A histidine on a β-strand, able both to stack against other side chains and to share hydrogen bonds with them, was the most distinctive residue of this site on the clostridial sporulation protein YabP. The binder was a nanobody, and both chains were numbered sequentially, not by an antibody scheme. All structures and shifts in binding came from computation, not experiment.

Target sequence: MVEKEHSVLVERREKLTIKGGVLKVHSFDDSKIILETKLGFMELSGEDIHIEELNLEEGDLSAKGRFDGLKYLEERSLKEKGKGILSKILK

Starting nanobody: EVQLVESGGGLVQAGGSLRLFCAASGFTYETLLSAWLRQAPGKRREWVAYITNSGTTDYADSVRDRFTISRDNAKNTVSLQMNSLKPEDTAIYFCAAAFMERDSDTGYFIWTIHWGQGTQVTVSS

Co-folded model of the target and the binder:
């Protein structure tokens, strides 16, 4: 059985679809999504970004928003996420 | 439904050690971060330690160098090793974690915070 490859489609800069290779959602907010993929960590950046669909069994993800960029990251360049959620917990 | 259950609390003499555990169940997606907080009688709840999904940790100044937070992803547990305990560490200790969940109103994914029921730690002088 041939495993799904990894592909990314961006439509009208407003919808982003990943087919294959998504291993987990590392973190996200309304301006960034950080994913772990078979090809490394991946940052999706933009404004008003929301994850619409996620199927980790197939490795698929779709998101909407206004996308500014997509890049694959070296492991050492990951930004720490959690300060916003931490402040909600600490209140 | 996500559930967090604390265990390991109890009575210990000053200078002693105790290890708390927080077990998570009922989640579909991994956490963004997990934290321990505590609330002493008549005091506000305060954070104690947190650990992120990347493994970054931090501690409140009052427990730094005495407490250690760690995570076991295979068992879906987060633990808090508490050494050199003092009477002022007496409190109900809560675990909390942020999980990714679908928001039924919008259909989009959001972070939702879940709390355990708490476990009592009492340090006698």
């Amino acid at each position: 059985m041939v495993e799904k490859e990894h592909s990314v489609l961006v439509e009208r800069r407003e919808k982003l679809t990943i087919k294959g290779g998504v291993l987990k959602v590392h973190s996200f907010d309304d301006s960034k999504i950080i994913l772990e993929t078979k090809l490394g960590f991946m940052e999706l950046s933009g404004e008003d970004i929301h994850i619409e669909e996620l199927n980790l069994e197939e490795g698929d993800l779709s998101a909407k928003g206004r996308f500014d960029g997509l890049k694959y990251l070296e492991e050492r360049s990951l930004k720490e996420k959690g300060k916003g959620i931490l402040s909600k917990i600490l209140k | 439904e996500v559930q967090l259950v604390e265990s390991g609390g109890g009575l210990v003499q000053a200078g002693g050690s105790l290890r708390l555990f927080c077990a998570a169940s009922g989640f579909t997606y991994e956490t963004l971060l997990s934290a321990w907080l505590r609330q002493a009688p008549g005091k506000r709840r305060e954070w104690v330690a947190y650990i992120t999904n990347s493994g970054t940790t931090d501690y409140a100044d009052s427990v730094r160098d005495r407490f250690t937070i760690s995570r076991d992803n295979a068992k879906n547990t987060v633990s808090l090793q508490m050494n050199s305990l003092k009477p002022e560490d007496t409190a109900i200790y809560f675990c909390a974690a942020a999980f990714m969940e679908r928001d039924s109103d919008t259909g989009y994914f959001i972070w939702t915070i879940h709390w355990g029921q708490g476990t009592q730690v009492t340090v006698s002088s």

In the starting model, the nanobody's CDR3 lay against target strand residues V25 to F28 and H50 to L54. Framework and CDR side chains together held the target's C-terminal segment, with its hydrophobic I85, L86, I89 and L90. This design was the first running best.

The first mutant, L32Y+W111Y, left predicted affinity about where it was and was not kept. In CDR1, Y32 retained the leucine's contacts with target S27 and I85 and added a hydrogen bond to the backbone of target K81. In CDR3, Y111 still touched target F28 and I85 and bonded to the F28 backbone, but no longer reached S27.

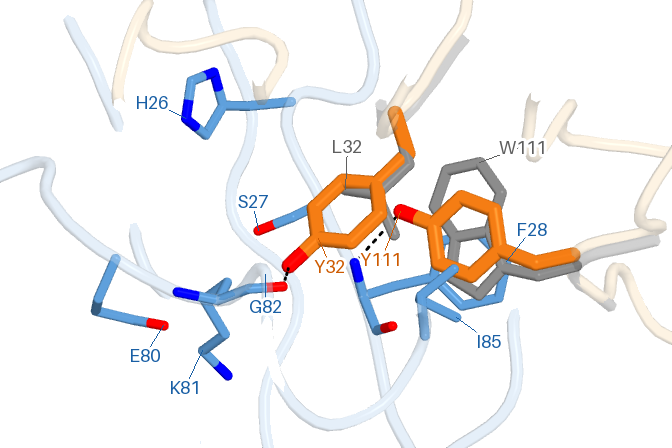
L32Y+W111Y near target S27, F28, K81 and I85, with old side chains in gray, new ones in orange and target residues in blue. Throughout, dashed lines are the polar contacts of just the one model drawn; a bond that most other predictions lack is treated as absent in the text.

With A96F, at the base of CDR3, predicted affinity fell. The alanine had touched target I89, and the ring reached L86 as well. However, binder Y29 left target L54 and L56, and binder E30 lost its salt bridge to target K24, suggesting that the added bulk had shifted CDR1.

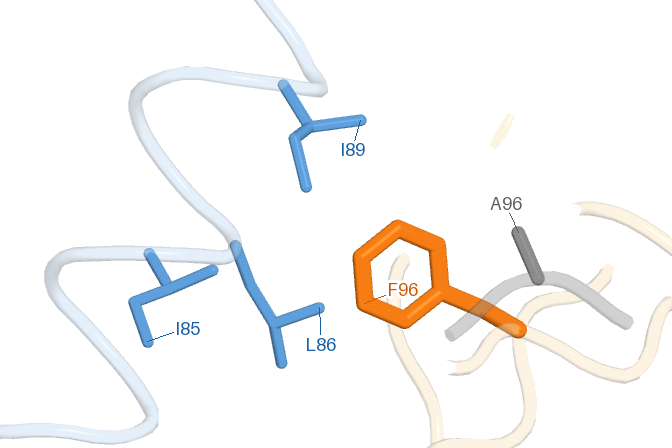
A96F beside target I85, L86 and I89.

Y50F, in CDR2, raised predicted affinity and became the running best. The tyrosine had rested against target L86; without the hydroxyl, the ring also met K83. Binder L32 gained target V25 and F28, while Y29 and E30 gave up the same interactions as in A96F. Since those shifts accompanied opposite outcomes, the ring's own fit was the likelier cause.

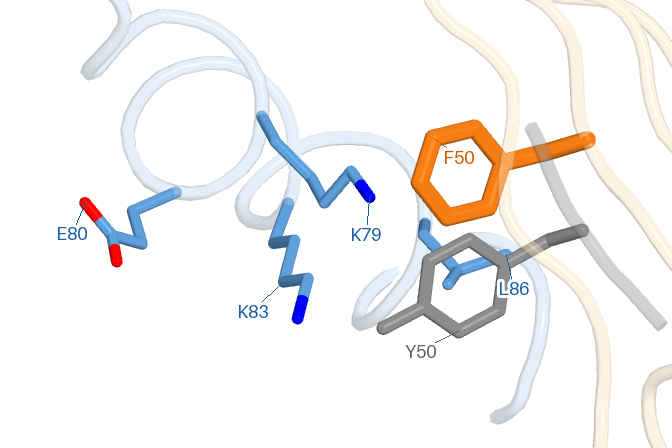
Y50F with target K83 and L86.

L32R made the nanobody less likely to bind, by the model. The leucine had sat among target V25, F28 and I85. Arginine kept I85, touched S27 and formed a salt bridge with target E80, which apparently did not repay the loss of nonpolar contact with V25 and F28.

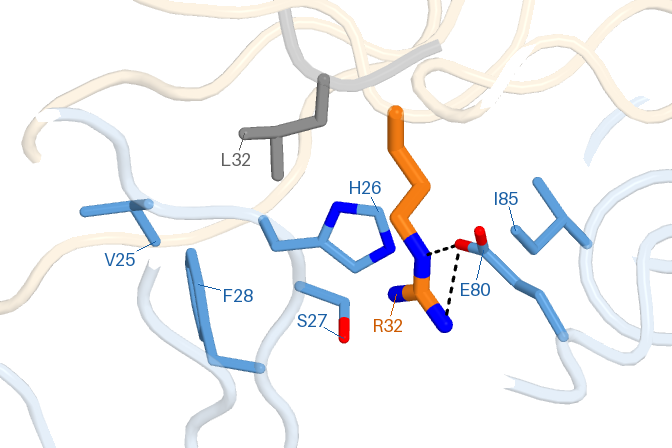
L32R among target V25, S27, F28, E80 and I85.

After W111M, predicted affinity was essentially unchanged, and the running best kept its tryptophan. Methionine preserved contact with target F28 and I85 while giving up K88 and the hydrogen bond to the F28 backbone. Covering the hydrophobic surface therefore seemed to matter more than that bond.

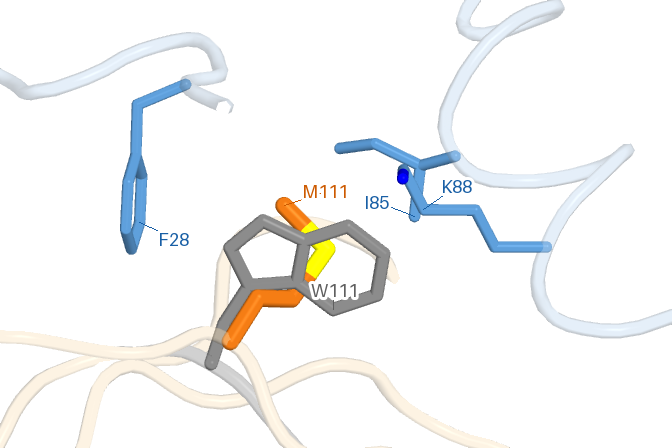
W111M next to target F28, I85 and K88.

The CDR3 replacement Y108M lowered predicted affinity. Both side chains lay against target H50 and E52, although neighbouring binder F109 lost its contact with E52. A flat, rigid ring may have supported this part of the loop better than a flexible chain.

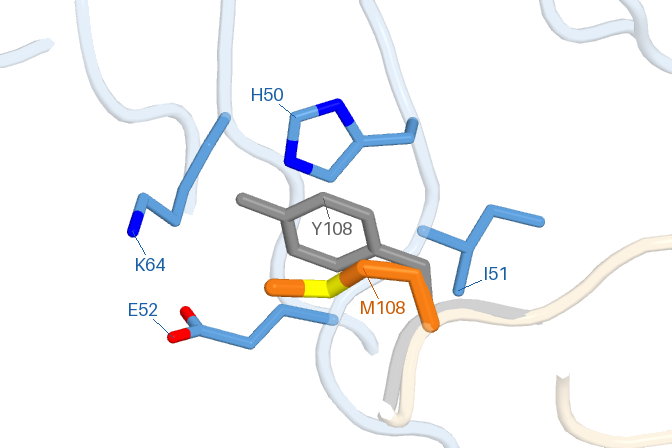
Y108M alongside target H50, E52 and K64.

W111K left the nanobody far less likely to bind, by the model. No reliable bound arrangement emerged, so the lysine's contacts could not be described. Because methionine had been tolerated here, the probable cause was a charge placed against target F28 and I85, more than the loss of the indole ring.

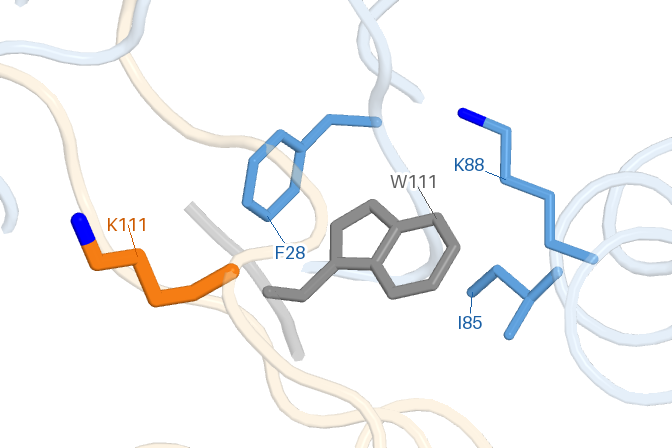
W111K laid onto the earlier design's pose, with target F28, I85 and K88.

When T56W was introduced in CDR2, predicted affinity rose, and the mutant became the running best. Threonine had touched only target K79, whereas the broad indole spanned E75 and K79 in a target helix. Binder S54 also gained a hydrogen bond to target E36, so the benefit plausibly combined wider coverage with a better-seated loop.

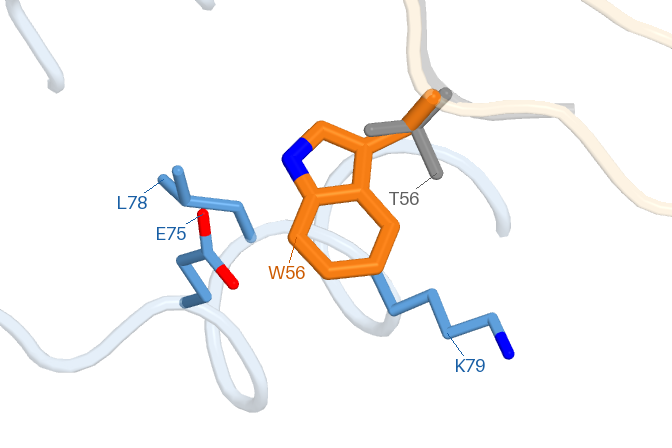
T56W against target E75, L78 and K79.

L33Q+F50Y increased predicted affinity, and both replacements passed into the running best. In CDR1, L33 had leaned on target G82 and I85. Glutamine instead touched L86 and hydrogen-bonded to the backbone of target K83, I85 and L86, a role that suits an amide facing a loop with unpaired peptide groups. The restored Y50 bonded to the backbone of target G82 and exchanged contact with L86 for L90. Neither replacement could be credited alone, although tyrosine had been the poorer choice while position 33 was leucine.

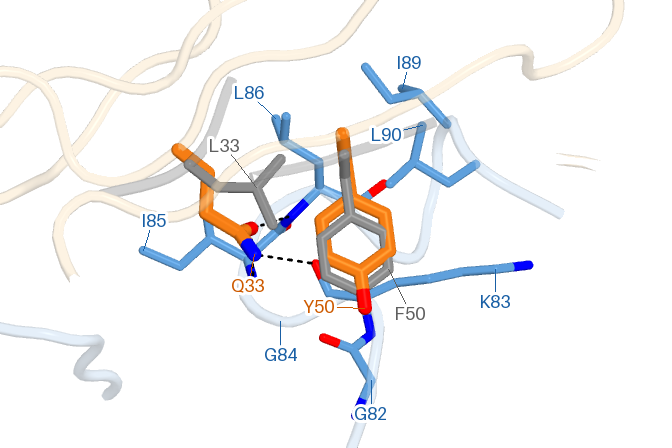
L33Q+F50Y with target G82, K83, I85, L86 and L90.

R102Y, in CDR3, brought predicted affinity down. Arginine had formed a salt bridge with target E53 and a hydrogen bond to the backbone of E52. Tyrosine made neither and only grazed E52, consistent with this acidic stretch preferring a long, positively charged partner.

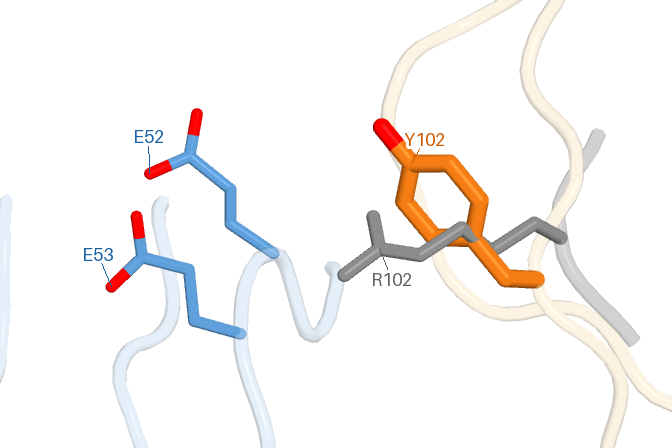
R102Y facing target E52 and E53.

With W56N, predicted affinity fell steeply. In the running best, the tryptophan had by now settled among target H26, F41, E75, L78 and K79, with a hydrogen bond to E75. The small, polar asparagine merely brushed target E80. Binder Q33 also lost its bond to target K83, suggesting that the disturbance spread beyond CDR2.

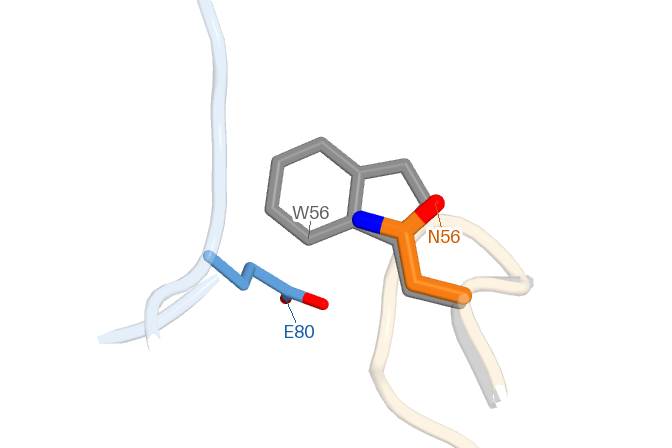
W56N near target E80, with the old binder laid onto the new pose.

The CDR2 mutant N53M was much less likely to bind, by the model. N53 had bonded through its own backbone to target K24 and had also hydrogen-bonded to the backbone of V25. Methionine simply rested on target H26, while binder T52 lost that histidine and binder Y50 lost its bond to target G82. The polar links probably helped to hold CDR2 in register.

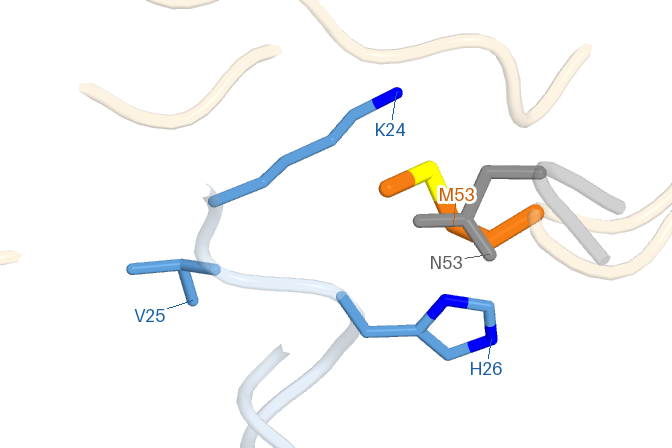
N53M with target K24, V25 and H26, the old binder laid onto the new pose.

L32I reduced predicted affinity. Isoleucine kept target I85 but touched F28 in place of V25, and binder Y50 lost contact with target L90. As the two isomers are alike in size and hydrophobicity, the position appeared sensitive to where the side chain branched.

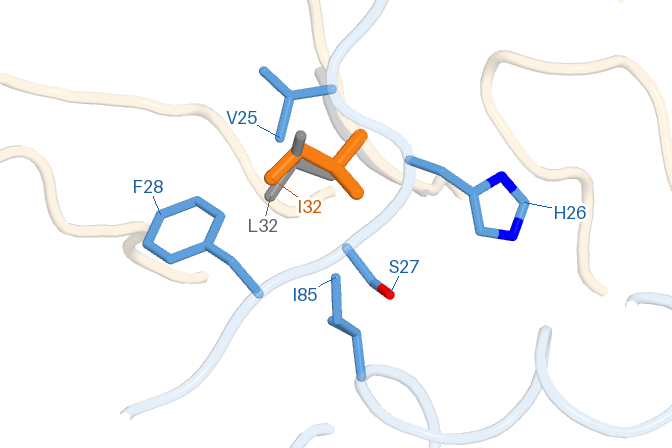
L32I beside target V25, F28 and I85.

W56K produced a large drop in predicted affinity. Lysine made only glancing contact with target L78 and E80, where the indole had reached from H26 and F41 to the helix. Length and a positive charge were apparently no substitute for a broad aromatic face, even with target glutamates nearby.

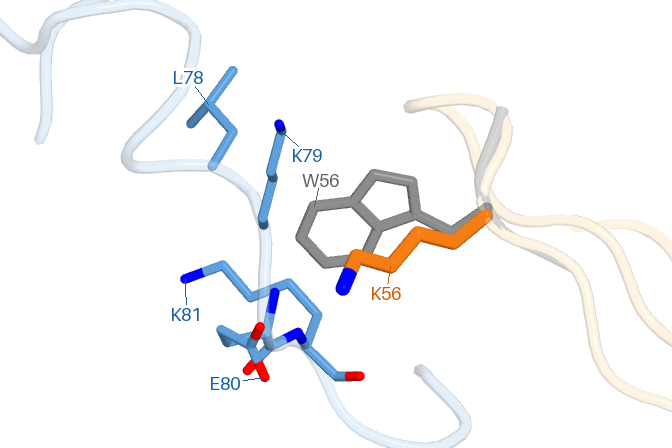
W56K near target L78, K79 and E80, with the old binder laid onto the new pose.

For S54H, in CDR2, predicted affinity declined. Histidine kept the serine's hydrogen bonds to target H26 and E36 and its contact with F41, and it also pressed against K24, H26 and E36. The contacts did not explain the result.

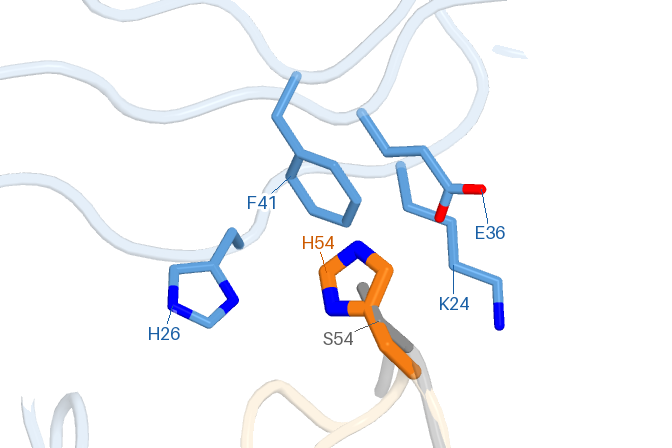
S54H among target K24, H26, E36 and F41.

E30M+M100L made no appreciable difference to predicted affinity and was not carried forward. In CDR1, methionine settled against target L56, which the glutamate had scarcely reached. In CDR3, leucine kept target F28 but lost the V25 and L54 contacts of M100. A gain and a loss may have cancelled, but neither replacement was tested alone.

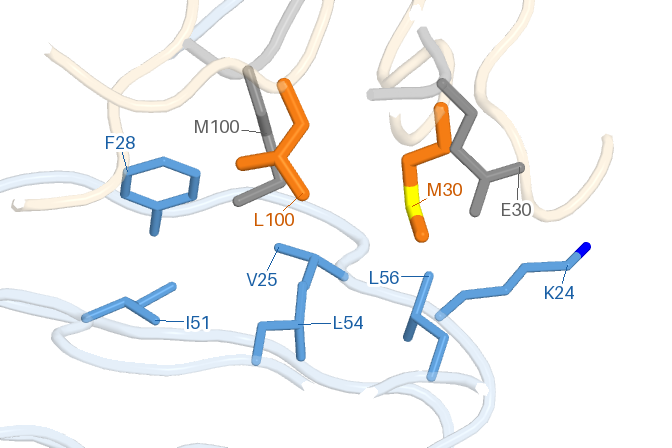
E30M+M100L with target K24, V25, F28, L54 and L56.

A nanobody carrying L32F was less likely to bind, by the model. Leucine had touched target V25 and I85, whereas phenylalanine found no stable partner. Binder S54 also lost its hydrogen bonds to target H26 and E36, so the ring may have fitted poorly in this setting and displaced CDR2.

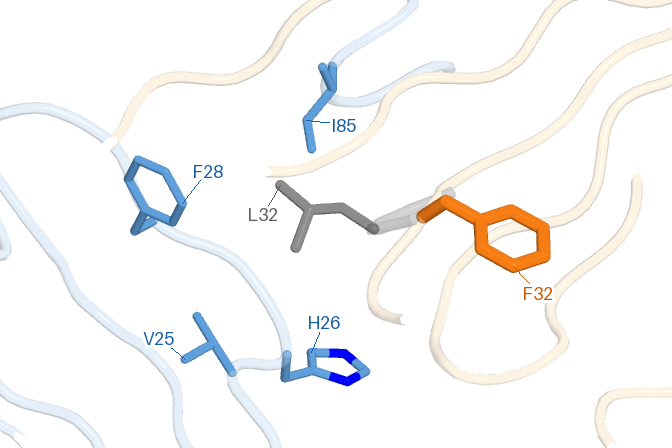
L32F near target V25, H26, F28 and I85.

With L32N+T52N, predicted affinity fell. N32 traded the leucine's nonpolar contacts for a hydrogen bond to the backbone of target H26. In CDR2, N52 left H26, where threonine had rested, and bonded to the backbone of target E80 and G82. Meanwhile binder Q33 lost its bonds to target K83 and L86. New hydrogen bonds seemed to come at the expense of existing ones, though the cost could not be assigned to either replacement.

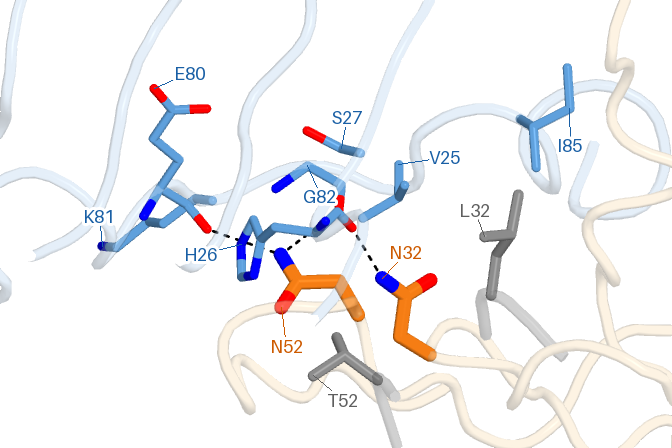
L32N+T52N with target V25, H26, E80, G82 and I85.

The best design overall was the one produced by L33Q+F50Y. Because position 50 had returned to tyrosine, it differed from the start only by L33Q+T56W. Its predicted affinity was far above that of the start, and its interface was modelled with moderate confidence.

Final nanobody: EVQLVESGGGLVQAGGSLRLFCAASGFTYETLQSAWLRQAPGKRREWVAYITNSGWTDYADSVRDRFTISRDNAKNTVSLQMNSLKPEDTAIYFCAAAFMERDSDTGYFIWTIHWGQGTQVTVSS

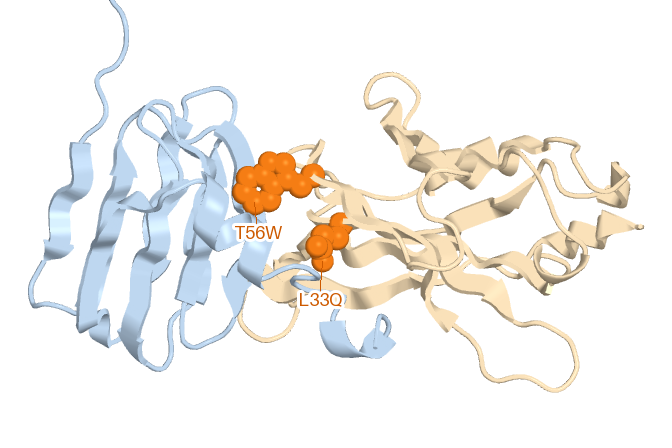
The whole final complex, with the target in pale blue, the binder in pale orange and the side chains that differ from the start as orange spheres.

Taken together, the predictions favored a binder with a large aromatic side chain at position 56, spanning target H26, F41 and the helix from E75 to K79. Beside it they favored the small hydrogen-bonding residues N53 and S54. Against the backbone of the target's C-terminal loop, the preferred pair was binder Q33 and Y50, while binder L37, W47, I113 and W115, which were never varied, covered target L86, I89 and L90.

Along the target strand from H50 to L54, where binder F109 paired backbone to backbone with target I51, the predictions favored an aromatic residue at binder position 108 and arginine at 102, opposite target E53. Binder position 111 accepted large uncharged side chains able to cover target F28 and I85. At binder position 32 nothing surpassed leucine, and only tyrosine, alongside W111Y in the starting design, matched it. The replacements most to be avoided, by the model, were lysine at 111, asparagine or lysine at 56, and methionine at 53.